Mutating a minibinder against a Kribbella ketoacyl synthase domain

The starting design is a 92-residue minibinder set against a beta-ketoacyl synthase N-terminal domain-containing protein from Kribbella sandramycini. All structures and binding outcomes here come from computation, not from experiment.

Target: MIEVHDLIVLAEGRWPEPGDDVPPGVPGFIGSAFSPLAAAAAGRCLERTPEAAGATGIVLETAGDRDSATQVAELVAAGKRVGPLWFFQSVPNSIAGWIAARWDLRGPVVCVTDGGTDEAALLIGDGDADRVLIVQVEADQAFARIVTAGDEL

Starting design: MIYYFSFFGYTFGARLSGDKGELLEEWADKVKEKFGDELSEAEKEKVYAFLSAIPSILEEFSELMDIEEISDILSDMFDELIEENKEERERQ

Structure prediction before any mutation:
């Protein structure tokens, strides 16, 4: 294990950037803008990143798709049936797995509500990933950074 | 705690409490048994999204539903994944 005190940002991407409108759709994720925003920012960041060997993890820093999650929770509390695809789309890690498969990211998938940079540093320092894609998803925008370890001091 | 499992040439990890990691490992094993060693790109996307969703479902809904209810939902999601994949392969 290497203690990681600083991270180097290898690339960044966000959605929207100037000239952007609606993010491209993601097959199977049509219930809200959460997953398309995450995928668009992540893809843009990764396209700006040189290919590298090793494990890249994903850290989603987000409160989640609160509208979808609340709707599912309300139906469950009322004893109503909820289709399995609604559960699938209502949680943040579903899109992280999609991103991992599409971009060949072989590291851990983690979601936190805050402290995504600290979580990325722990993953790298523990040897669980060589690089981490940090995706911050908000209601109408997303930011992605891919980071790796800096100096050990 | 990060639980690791090997899946189609990948080592995939997810953050879970220790008492929930066994469920994720059971589902990873079921997916490996059902889908075998070779996946198309579309299959990989579906499978990885499914396995990644498990930690999120546990985090988001474990205070609203017990583990049996969550397992029933996962079984329904898995059945849908199998049906979609079966239809995709028949189109080839």
């Amino acid at each position: 294990m290497i203690e990681v005190h600083d991270l180097i940002v290898l690339a960044e991407g966000r959605w929207p950037e100037p000239g952007d409108d609606v993010p491209p759709g993601v097959p199977g994720f049509i219930g809200s803008a959460f997953s398309p925003l995450a995928a668009a920012a992540a893809g843009r960041c990764l396209e700006r990143t040189p290919e590298a060997a090793g494990a890249t993890g994903i850290v989603l820093e987000t409160a989640g798709d609160r509208d979808s999650a609340t709707q599912v929770a309300e139906l469950v509390a009322a004893g109503k049936r909820v289709g399995p695809l609604w559960f699938f789309q209502s949680v943040p890690n579903s899109i992280a797995g999609w991103i991992a498969a599409r971009w060949d990211l072989r590291g851990p998938v983690v979601c936190v509500t805050d402290g995504g940079t600290d979580e990325a540093a722990l993953l790298i320092g523990d040897g669980d990933a060589d690089r981490v894609l940090i995706v911050q998803v908000e209601a109408d925008q997303a930011f992605a950074r891919i980071v790796t370890a800096g100096d050990e001091l | 705690m990060i639980y690791y499992f090997s899946f189609f040439g990948y080592t995939f990890g997810a953050r879970l409490s220790g008492d929930k990691g066994e469920l994720l490992e059971e589902w990873a094993d079921k997916v490996k048994e059902k889908f075998g060693d070779e996946l198309s790109e579309a299959e990989k996307e579906k499978v990885y999204a499914f396995l990644s969703a498990i930690p999120s479902i546990l985090e988001e809904f474990s205070e609203l539903m017990d583990i049996e209810e969550i397992s029933d939902i996962l079984s329904d999601m898995f059945d849908e994944l199998i049906e979609e994949n079966k239809e995709e392969r028949e189109r080839q």

The binder's second strand pairs with the target backbone at V109. Its second helix runs across target A101, W98, N93 and V91 toward V72 and A73, while its third helix covers target P84, F87 and F88. Each variant is built on the current lead, initially this design, and compared with it.

1. The mutation is S to W at position 56, in the second helix, where serine touches target V91 and hydrogen-bonds to the backbone of target N93. It is predicted to be neutral and is not kept. Tryptophan loses that bond but reaches target P92, and these changes may offset each other.

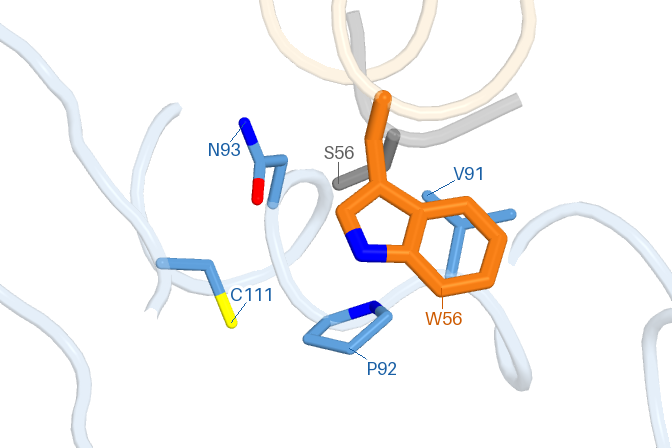
S to W at position 56 beside target V91, P92 and N93, with the old side chain gray, the new one orange and the target blue. In every panel, a dashed line is a polar contact in that particular model; the text goes by what most predictions agree on, which may be fewer bonds.

2. This variant combines E to S at position 41 with E to K at position 45. Binder E41, in a loop, grazes target A101, while E45 hydrogen-bonds to target W98 and forms a salt bridge with target R102. Predicted binding is essentially unchanged, so the lead stays. S41 has no lasting contact, and K45 lies against both W98 and R102 despite the like charge, suggesting that the salt bridge is dispensable.

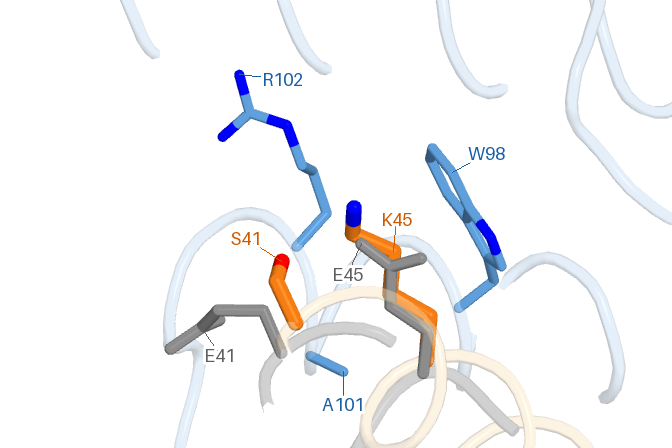
E to S at position 41 and E to K at position 45, near target W98, A101 and R102.

3. The mutation is F to Y at position 61, a second-helix ring that sits among target V72, A73, F87 and V91. The predicted effect is positive, and this becomes the current lead. Tyrosine retains V72 and F87 and adds a hydrogen bond to target S90. Its hydroxyl probably helps by satisfying a polar group within a largely hydrophobic patch.

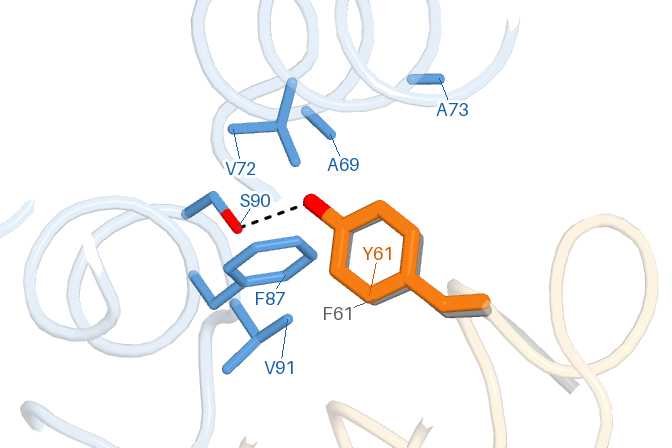
F to Y at position 61, amid target V72, F87, S90 and V91.

4. The mutations are A to G at position 53 and D to E at position 76. Binder A53 rests against target F88 and S94, and D76, in the third helix, against target P84. The variant is expected to be a stronger binder, and both are carried forward. The longer E76 reaches target R81 for a salt bridge. G53 makes only faint contact, while binder F50 and I57 now meet target F88 and F87, respectively. Either the charge pair or closer helix seating could be responsible.

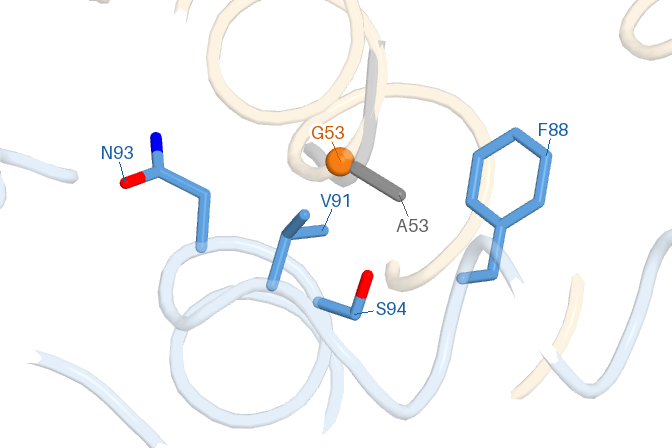
A to G at position 53, facing target F88, V91, N93 and S94.

5. Next come F to V at position 50 and M to L at position 65. Binder F50 touches target F88, and the loop residue M65 touches target V76 and F87. The predicted effect is strongly negative, and both are dropped. The replacements keep the same partners, though binder S56 loses its bond to the target N93 backbone. The contacts hardly explain so large a loss, and neither mutation can be singled out.

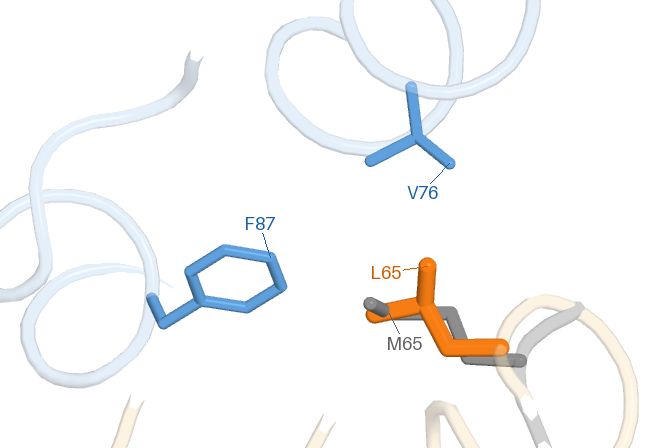
M to L at position 65, beside target V76 and F87.

6. This variant has I to R at position 2 and S to G at position 56. Binder I2 only brushes target V110, E119 and L123, while S56 touches target V91 and hydrogen-bonds to target N93. The pair is predicted to be beneficial and joins the lead. R2 forms salt bridges with target E119, D126 and D128, whereas G56 gives up the serine's bonding. Matching a positive charge to this acidic patch is a plausible cause, though the arginine is not tested alone.

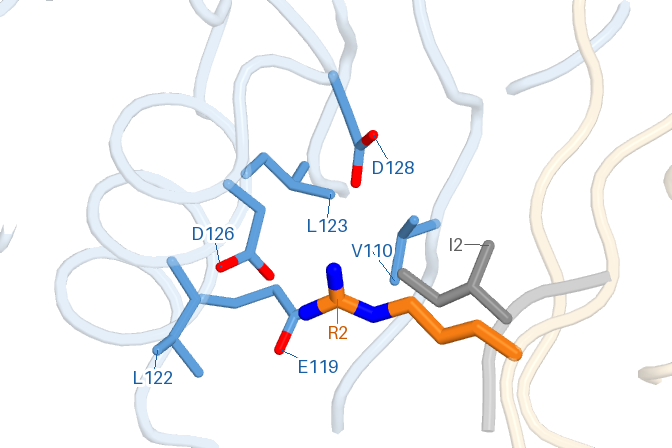
I to R at position 2, near target E119, L123, D126 and D128.

7. The mutation is Y to I at position 61, where tyrosine contacts target V72, A73 and F87 and bonds to target S90. A much weaker binder is expected, so the lead keeps Y61. Isoleucine retains only F87, and binder E60 loses its salt bridge to target R66. A short, branched side chain seems unable to span this site.

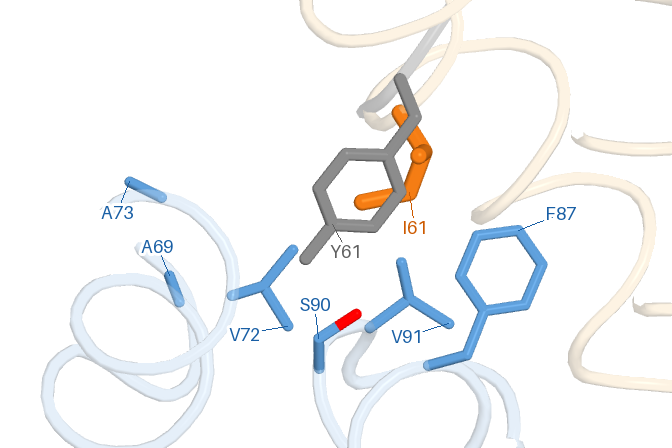
Y to I at position 61, amid target V72, A73, F87 and S90.

8. The mutation is Y to I at position 48, where the second-helix tyrosine leans on target A101. The predicted effect is strongly positive, making this the current lead. Isoleucine touches both G97 and A101 of the target. Binder A49 now meets target W98 and binder S52 bonds to the target N93 backbone, although the salt bridges from binder R2 to target D126 and binder R15 to target E119 disappear. Target G97 and A101 offer a flat surface, where a compact side chain probably lets the helices sit closer.

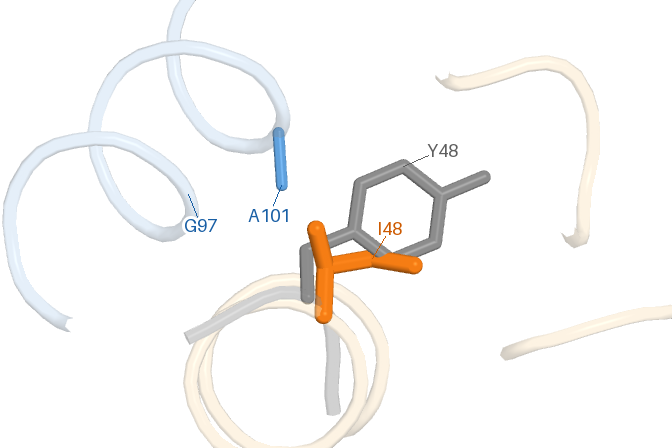
Y to I at position 48, opposite target G97 and A101.

9. This variant pairs Y to F at position 10 with Y to H at position 61. Binder Y10, on the second strand, lies across target A100, A101 and D104 through R106 and hydrogen-bonds to D104. Binder Y61 touches target V72 and F87 and bonds to target S90. The combination is predicted to be deleterious and is discarded. Both new rings keep hydrophobic contacts, but the bonds to D104 and S90 are gone. Either missing hydroxyl could account for the decline.

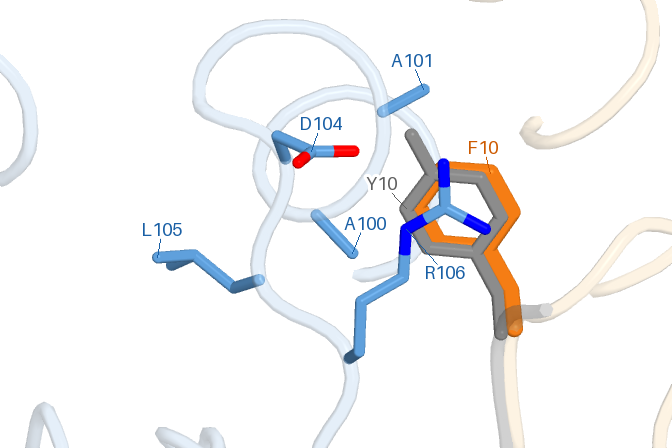
Y to F at position 10, near target A100, A101, D104 and R106.

10. The mutation is T to I at position 11, a strand residue that touches target P108 and pairs with the target V109 backbone. No real change in binding is predicted, and the lead stands. Isoleucine preserves both interactions, as might be expected of another beta-branched residue suited to a strand.

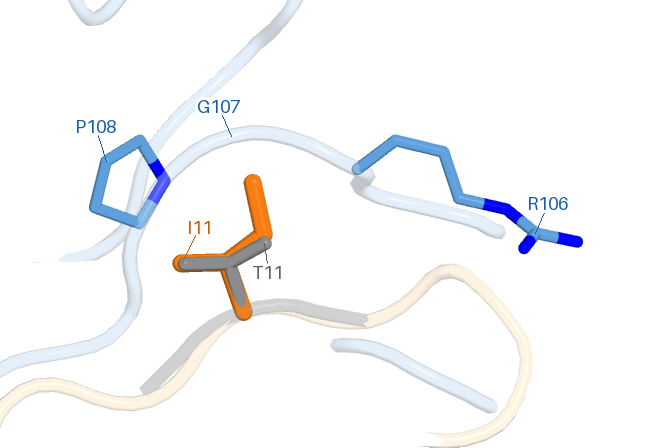
T to I at position 11, alongside target R106, G107 and P108.

11. The mutation is E to Q at position 41, which has no persistent target contact in the lead. The predicted effect is negligible, and it is set aside. Glutamine bonds to the target A101 backbone, but binder K44 loses its own bond there, so one donor apparently just replaces another.

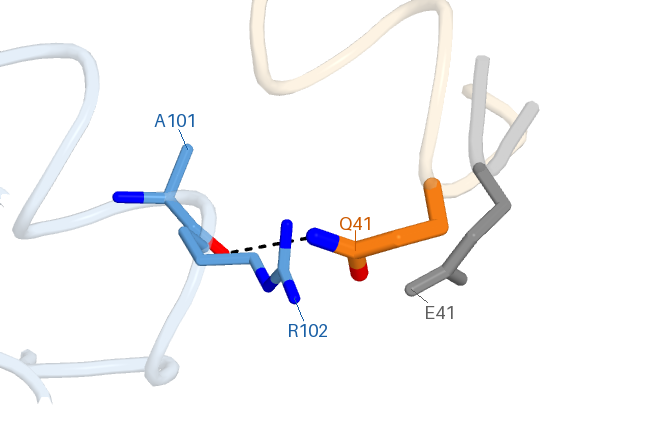
E to Q at position 41, near target A101 and R102.

12. Here T to I at position 11 accompanies I to V at position 73. Binder T11 sits by target P108 and V109, and I73, in the third helix, touches target P84 and F87. The variant is predicted to be neutral and is not adopted. Both positions keep their partners, so valine appears large enough for this hydrophobic patch.

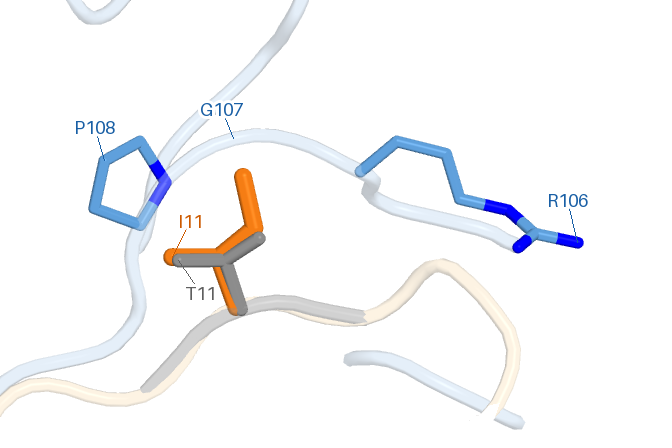
T to I at position 11, with target R106, G107 and P108.

13. Now T to I at position 11, beside target P108 and V109, comes with L to M at position 64, where the second-helix leucine touches target A73 and V76. Expected binding matches the lead, which is retained. The contacts persist at both sites, suggesting that position 64 accepts either hydrophobic shape.

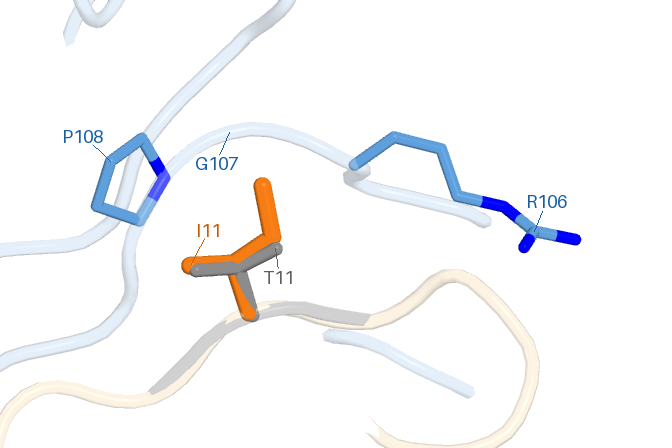
T to I at position 11, next to target R106, G107 and P108.

14. The mutation is I to S at position 73, where isoleucine lies against target P84 and F87. This is expected to be a weaker binder, and I73 stays. Serine keeps F87 but loses P84. Unlike valine, it is probably too small and polar to cover both rings.

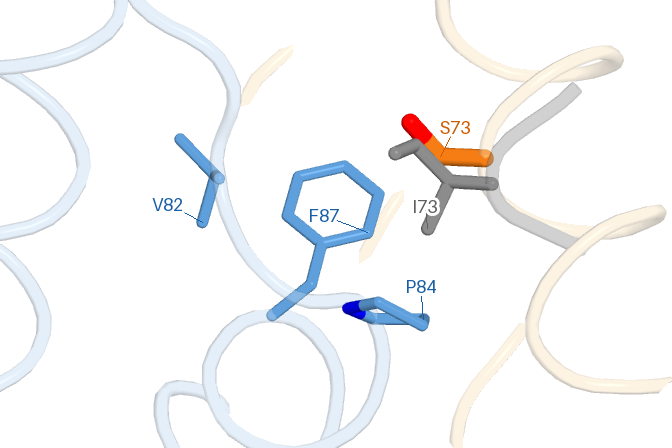
I to S at position 73, near target V82, P84 and F87.

15. The mutations are G to L at position 13 and E to Q at position 41. Binder G13 pairs with the target V109 backbone, while E41 makes no stable contact. The predicted effect is neutral, and neither is kept. L13 maintains the pairing and touches target V110, but binder R2 loses that contact. Q41 again replaces binder K44 at the target A101 backbone. Both look like exchanges with no net gain.

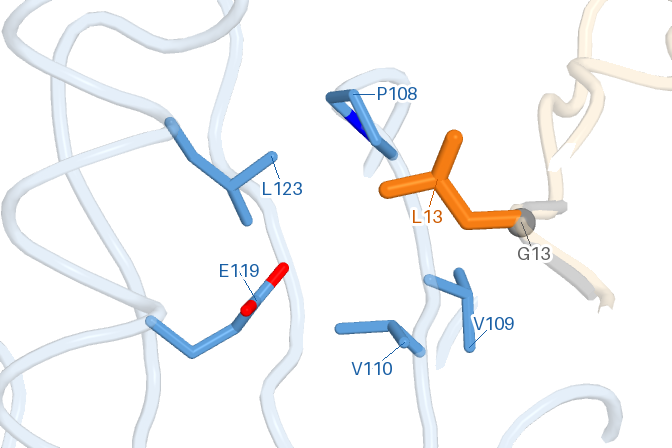
G to L at position 13, near target V109, V110, E119 and L123.

16. The mutation is I to R at position 57, a second-helix residue nestled among target F87, F88 and V91. It is predicted to be strongly deleterious and is rejected. Arginine keeps those neighbors and hydrogen-bonds to target S94 and the F87 and F88 backbone. The new bonds likely cannot repay the cost of burying a charge among hydrophobic side chains.

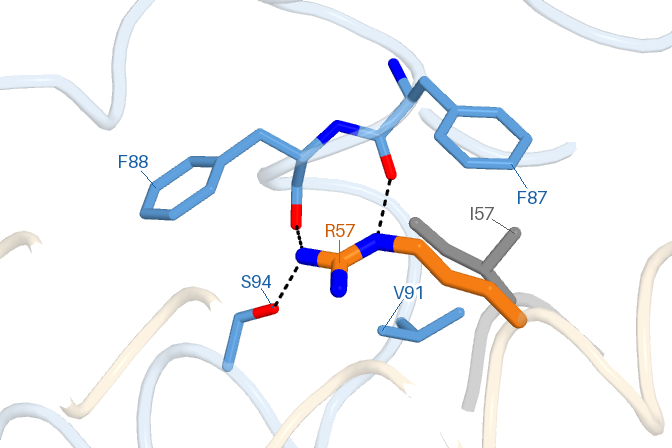
I to R at position 57, among target F87, F88, V91 and S94.

17. The mutation is D to E at position 19, a first-helix residue with no regular target contact. Predicted binding is about the same, and the lead is unchanged. Glutamate also stays clear of the target and keeps the charge, which probably explains the lack of effect.

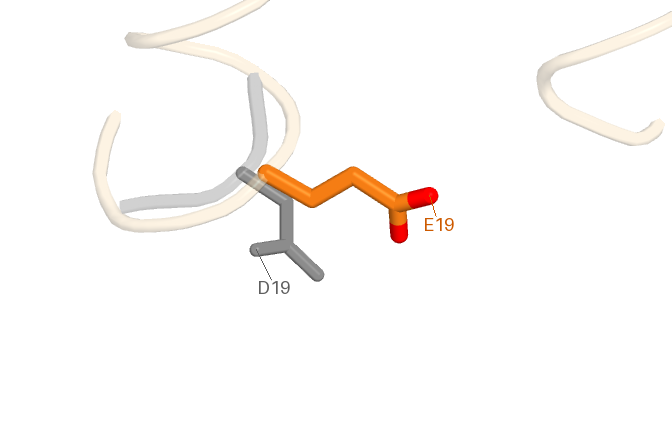
D to E at position 19, with no target residue close enough to be drawn.

The best design overall is variant 8, which carries R2, I48, G53, G56, Y61 and E76. It has a confidently modelled interface and is expected to bind far more strongly than the starting design.

Final design: MRYYFSFFGYTFGARLSGDKGELLEEWADKVKEKFGDELSEAEKEKVIAFLSGIPGILEEYSELMDIEEISDILSEMFDELIEENKEERERQ

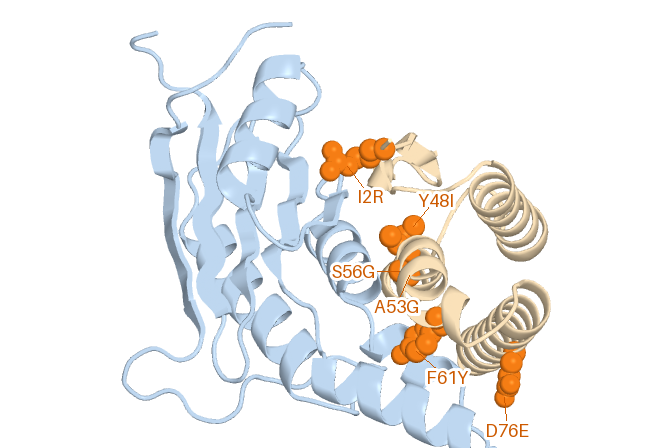
The final complex, with the target pale blue, the binder pale orange and side chains that differ from the start as orange spheres.

The predictions favor a hydrophobic center over target P84, F87, F88 and V91, with isoleucine at binder position 57 and isoleucine or valine at 73. They prefer compact isoleucine at 48, opposite target G97 and A101, and tyrosine at 61, whose hydroxyl reaches target S90. On less direct evidence from paired mutations, they support keeping binder Y10, F50 and M65, and placing arginine at 2 near target E119 and glutamate at 76 near target R81, each introduced alongside a glycine in the second helix. Strand pairing with target V109 persists through the side-chain changes tried at binder positions 11 and 13, and positions 19, 41, 45, 56 and 64 also appear tolerant. The predictions argue against a buried charge at 57, a small polar residue at 73, a short aliphatic one at 61, and removing both tyrosine hydroxyls at 10 and 61.